Interviewer: The target is a DUF2147 domain-containing protein from Aquimarina: MKNILLIISLFVYSVATAQKSTDNFEGNWKMEEGFIVHIDKEEKIFRGTIVKKNKVILENIAFENNQWTATLIKPKDGKKVNCTLLLEGQKLKVIVKKGFVSKTLTWSKQL

The starting nanobody, numbered sequentially along the chain, is: DVQLQASGGGSVQAGGSLRLSCVASQNVSSFLTVGWYRQVPGSQRERVALISGTVIIYAGSVEGRFTISRDNAKNSIYLQMNNLKPEDSAVYYCRAKKSGEYWGQGTQVTVSS

In silico complex, binder last:
């Protein structure tokens, strides 16, 4: 019940603050675990790399149906999951849905 | 607009060193990201090294052998390449980015065995 309400809230919030095709994810972002993700846009394509591990963590970043979608590569086991990206000021929300469950990772912009 | 002039390529034997330079027409300190990329004919350009703020990233194949640096006083970006291998042979391009993306014209590196 709580997760369903959270999903509905996130969906409504996302529609109200609708992502734009001009959104810019570039920069250095700190994961909750403390690792830094560098997102770069090379020849109009975004890609996210964990700095200390030099491993791709975000790929296939695309703007579709007024949402940014991506593939998240889990650092622990290398498994790929679909996610949506939501840029809110100095926060990057990485939203992963698995069945009826939604999990939001929050990464903070680094200077 | 921003112009980048790359130089320092050449031919060396395996195990040798080269230092690539890239001079920017504008203040290098104003760029969010600076980097070096390389390309062999028929392949996509690959990232070799970059600097973004305090973050430095290297391709795994060059880590420990190559060093990227920036000299703001000289408006220059460098790539020190040590212990060169034949597979390092490519055209090397410098890249700088702020609001736009800018590329140097390339400099050829050829490593013979």

Designer: Every structure and binding outcome here is a prediction, with no measurement behind it.

Interviewer: Does predicted binding survive L32F and V34M together, both in the binder's CDR1?

Designer: Yes, and it improves greatly. Leu32 has no steady contact, whereas Phe32 lies against the target's Glu26, Gly27, His38 and Asp40. Position 34 makes no lasting contact either way. Elsewhere, the binder's Trp103 gains contact with target Glu43, while its Ser52 and Lys97 each lose a backbone hydrogen bond. The ring is a plausible contributor, but this pair cannot apportion credit. Both changes enter the baseline.

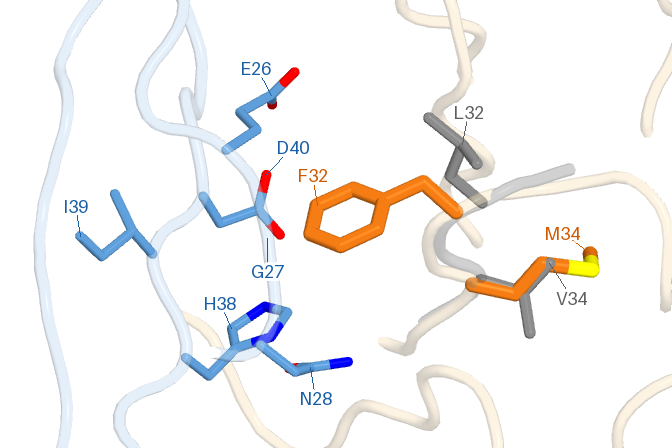
L32F and V34M near target Glu26, Gly27, His38 and Asp40, with old side chains gray, new ones orange and target residues blue. Dashes in these pictures mark polar contacts in a single prediction; a bond that most other predictions lack is treated as absent in the text.

Interviewer: Is the T33S variant, also in CDR1, a weaker or stronger predicted partner?

Designer: Stronger, it appears. Thr33 only grazes the target's His38 and Asp40, while Ser33 hydrogen-bonds to Asp40. Shedding the methyl group may let the hydroxyl turn toward the carboxylate. Ser33 is kept.

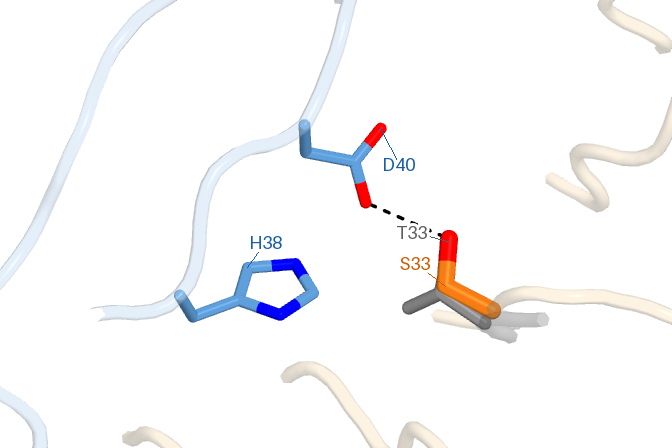
T33S beside target His38 and Asp40.

Interviewer: Is K97N, in CDR3, predicted to bind worse than the baseline?

Designer: No, better. Lys97 rests against the target's Glu26 and forms a salt bridge with it. Asn97 gives up the charge but hydrogen-bonds to both Glu26 and Asp40. A short amide linking two acids seems to suit this spot better than a long, flexible cation. Asn97 joins the baseline.

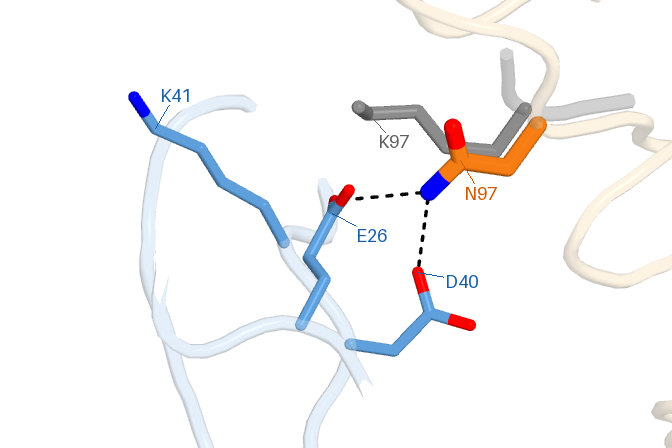
K97N beside target Glu26, Asp40 and Lys41.

Interviewer: Where does N97F stand against that baseline in predicted binding?

Designer: Far behind. The model finds no reliable placement for this variant, so its contacts are unknown. A phenyl ring cannot replace asparagine's hydrogen bonds to the target's Glu26 and Asp40, and it may crowd those acids. Asn97 stays.

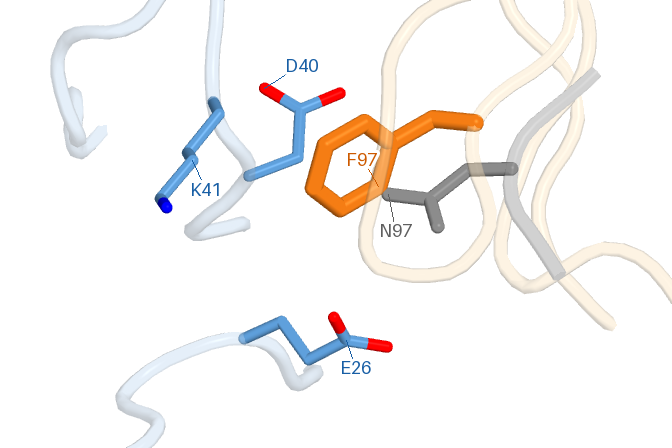
N97F near target Glu26, Asp40 and Lys41.

Interviewer: Do S52N in CDR2 and E101D in CDR3 leave modelled binding intact?

Designer: No, they impair it. Asn52 retains serine's hydrogen bond to the target's Asn28 and adds contact with His38. Asp101, like the glutamate, touches target Glu42 and bonds to the backbone of Glu43, and it also leans against Glu43. These contacts don't explain the decline, and neither change can be singled out. Both are dropped.

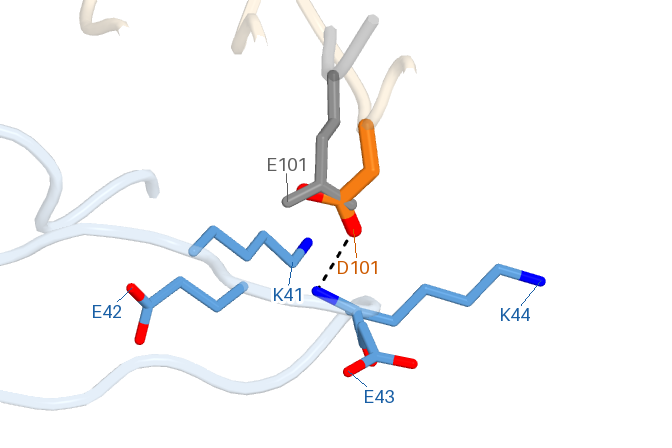
E101D beside target Lys41, Glu42, Glu43 and Lys44.

Interviewer: Does predicted binding survive F32W intact?

Designer: No, it weakens. Trp32 covers the same target residues as Phe32: Glu26, Gly27, His38 and Asp40. The contacts give no reason, though the larger indole may fit this surface less comfortably. Phe32 remains.

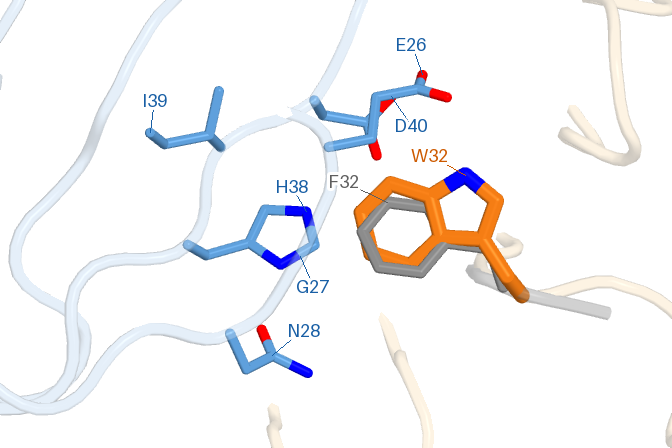
F32W near target Glu26, Gly27, His38 and Asp40.

Interviewer: With F32L plus I57T in CDR2, is the binder a weaker or stronger predicted partner?

Designer: Much weaker, it appears. Leu32 reaches only the target's Glu26. Ile57 sits against target His38, Val51 and Asn54, but Thr57 holds only Val51, adding a hydrogen bond to its backbone. Both positions lose contact with His38, and either could be responsible. Neither change is kept.

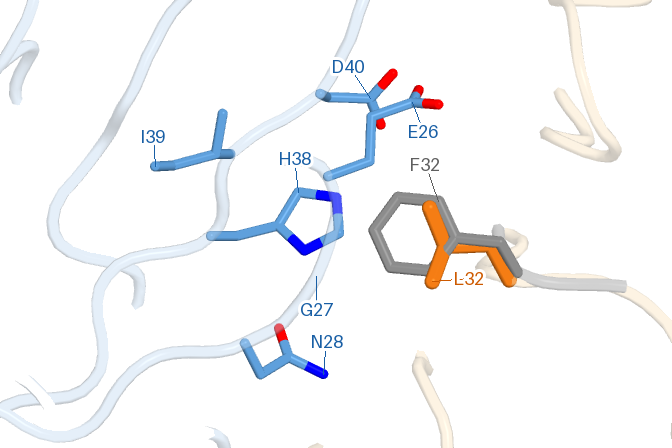
F32L near target Glu26, Gly27, His38 and Asp40.

Interviewer: Is the variant with F32T and I57H expected to bind worse than the baseline?

Designer: Yes, far worse, and its position on the target is too uncertain to read contacts from. Two hydrophobic side chains become more polar at once, which probably undermines the packing on either side of the target's His38. The baseline stands.

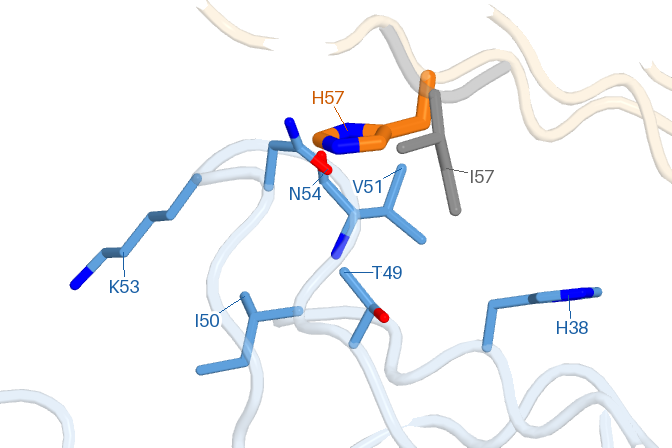
I57H, laid onto the earlier design's pose, near target His38, Thr49, Val51 and Asn54.

Interviewer: Where does S33G stand in predicted binding?

Designer: Behind the baseline. Glycine has no hydroxyl, so the bond to the target's Asp40 disappears with nothing in its place. Since both threonine and glycine do less well, the benefit of Ser33 seems to come from a well-placed hydroxyl rather than small size alone. Serine stays.

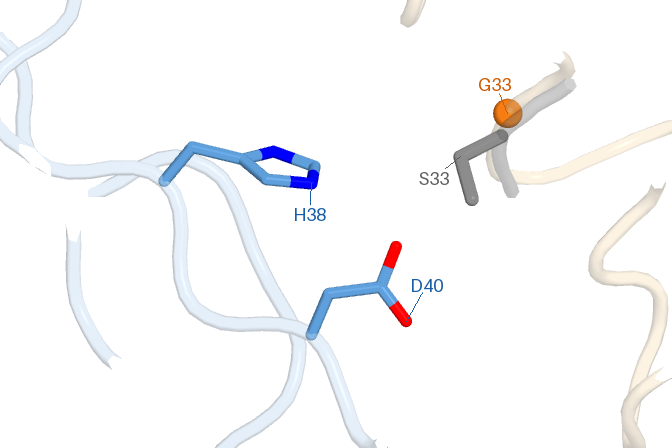
S33G beside target His38 and Asp40.

Interviewer: Does V55M, in CDR2, leave modelled binding intact?

Designer: Yes, essentially untouched. Val55 nestles against the target's Asn28 and Val51, while Met55 keeps Val51 and trades Asn28 for Ile36. That looks like an even exchange at a site with room for either hydrophobic side chain. The baseline keeps valine.

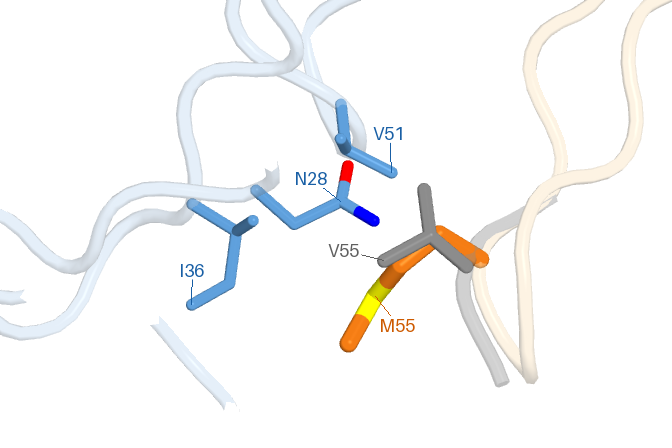
V55M beside target Asn28, Ile36 and Val51.

Interviewer: Does predicted binding survive I57V together with E101D?

Designer: No, it weakens sharply. Val57, one carbon shorter than isoleucine, still meets the target's Val51 but loses His38 and Asn54. Asp101 keeps the bond to the backbone of target Glu43 but no longer touches Glu42. Shorter reach at either position could matter, and E101D appears in an earlier weaker pair too. Both are discarded.

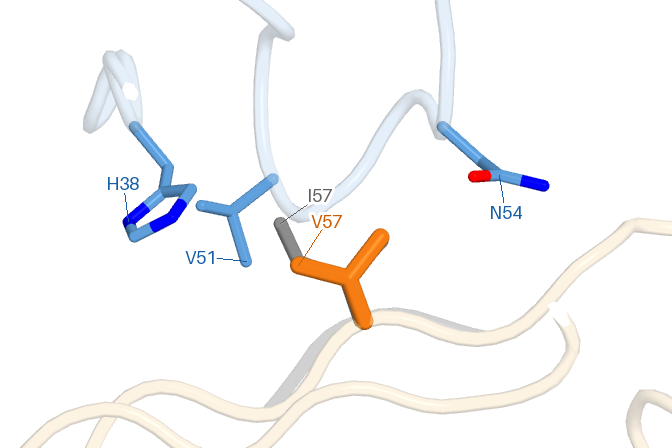
I57V near target His38, Val51 and Asn54.

Interviewer: Is R95Y, in CDR3, a weaker or stronger predicted partner?

Designer: Far weaker, it appears. Arg95 forms a salt bridge with the target's Asp40 and a hydrogen bond to the backbone of Lys41, whereas Tyr95 makes no lasting contact. The binder's Ser33 also loses Asp40, and its framework Arg47 leaves target Glu42 and Thr49 to pair with Asp40. This suggests that Arg95 organizes the surrounding polar network, and it is retained.

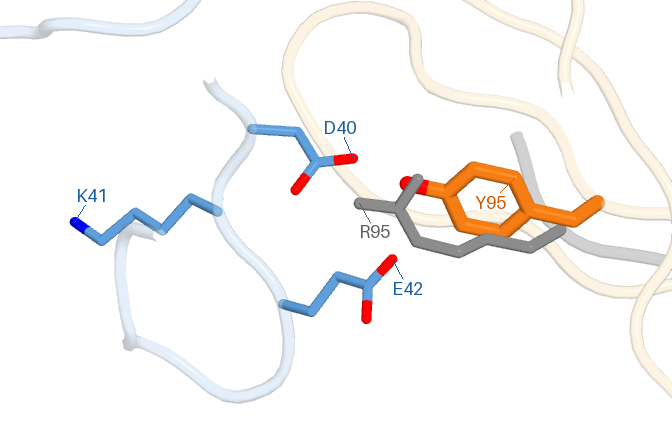
R95Y near target Asp40, Lys41 and Glu42.

Interviewer: Is A59G, in CDR2, predicted to bind worse than the baseline?

Designer: No, it is about equivalent. Alanine and glycine both just brush the target's Asn54, so the methyl group probably contributes little. Ala59 stays.

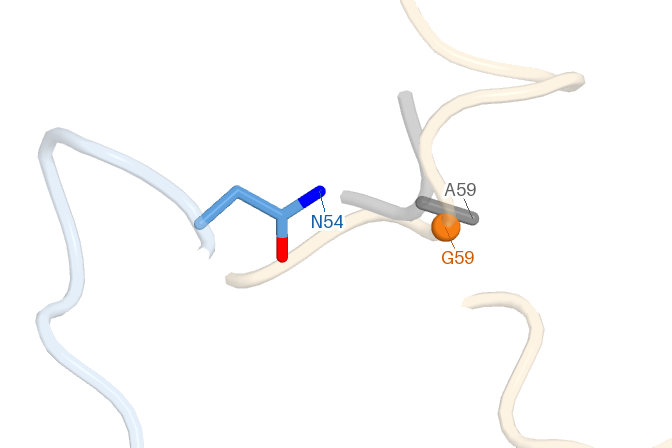
A59G beside target Asn54.

Interviewer: Where does I57Y stand in predicted binding?

Designer: Far behind the baseline. Tyr57 touches the target's Val51 but loses His38 and Asn54, just as valine and threonine do. This change comes alone, so position 57 itself matters. Isoleucine's shape, more than bulk, seems to be what spans all three residues, and it remains.

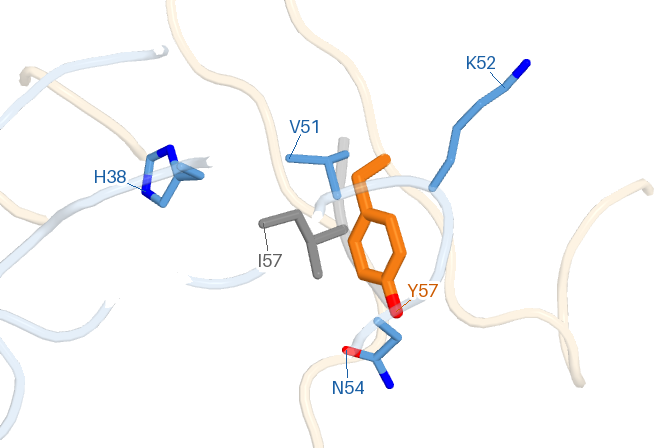
I57Y near target His38, Val51, Lys52 and Asn54.

Interviewer: Do F32L and S33Y together leave modelled binding intact?

Designer: No, they impair it severely. Leu32 keeps only the target's Glu26 and Gly27. Tyr33 replaces serine's bond to Asp40 with bonds to Glu26 and the Lys41 backbone, and presses against Glu26, His38 and Asp40. Meanwhile, the binder's Arg95 loses its salt bridge to Asp40, and its Tyr37 and Arg47 lose their bonds to Glu42, although Arg47 and Leu50 pick up Asp40. The new contacts may come at the expense of the established network, but the loss of Phe32 could also be to blame. Neither change is adopted.

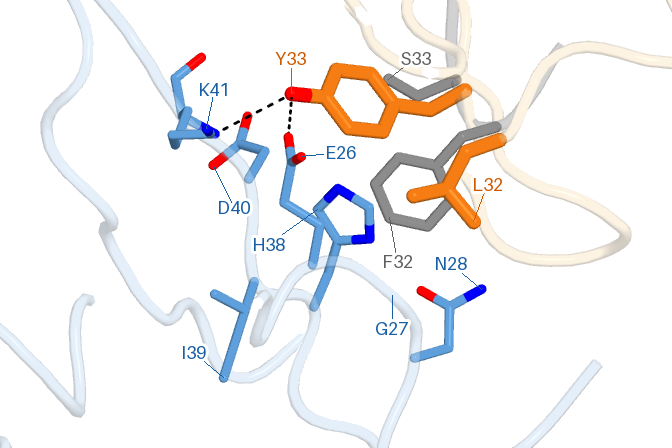
F32L and S33Y near target Glu26, Gly27, His38, Asp40 and Lys41.

Interviewer: Does predicted binding survive L50R, in CDR2?

Designer: No, it falls steeply. Leu50 simply rests on the target's His38. Arg50 hydrogen-bonds to that histidine and forms salt bridges with Asp40 and Glu42, but the binder's Arg47 loses Glu42 and Thr49. The extra arginine probably competes for acids that already have partners, while crowding positive charges together. Leu50 stays.

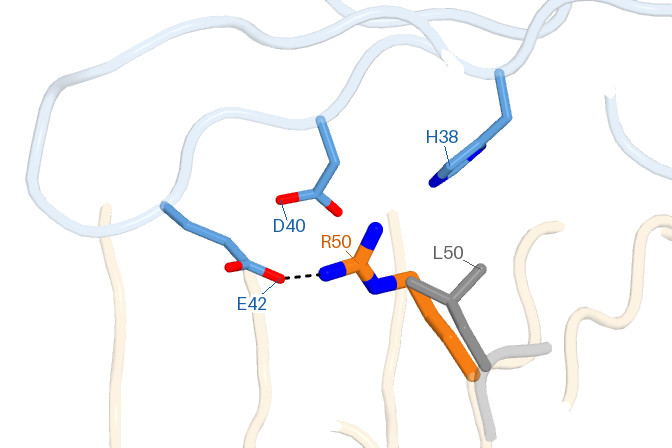
L50R beside target His38, Asp40 and Glu42.

Interviewer: Which design is best overall?

Designer: The one carrying L32F, T33S, V34M and K97N, which has a confidently modelled interface and is predicted to bind far better than the start: DVQLQASGGGSVQAGGSLRLSCVASQNVSSFFSMGWYRQVPGSQRERVALISGTVIIYAGSVEGRFTISRDNAKNSIYLQMNNLKPEDSAVYYCRANKSGEYWGQGTQVTVSS

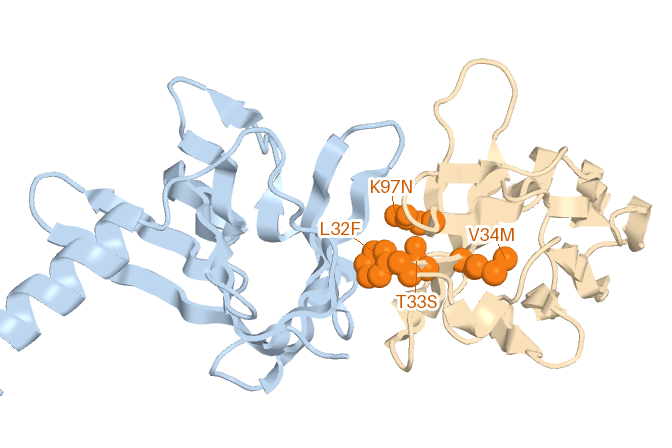
The final complex, with the target pale blue, the binder pale orange and side chains that differ from the start as orange spheres.

Interviewer: What does this target want from a binder?

Designer: The predictions favor well-fitted hydrophobic side chains around the target's His38: Phe32 extending toward Glu26 and Gly27, Leu50 on the histidine itself, and Ile57 spanning to Val51 and Asn54. For the target's acids, they favor precisely placed polar partners: Ser33 and Arg95 on Asp40, Asn97 linking Asp40 with Glu26, and framework Tyr37 and Arg47 on Glu42. The binder's Ser52, Tyr58, Glu101 and Trp103 add contacts with Asn28, Asn54 and Glu43.

Binder position 55 tolerates methionine and 59 tolerates glycine. The predictions disfavor tryptophan at 32, glycine at 33, aromatic rings at 57, 95 or 97, and arginine at 50. Paired changes also caution against shrinking 32 or 57. Above all, they favor preserving the network around the target's Asp40 and Glu42 over adding contacts that disrupt it.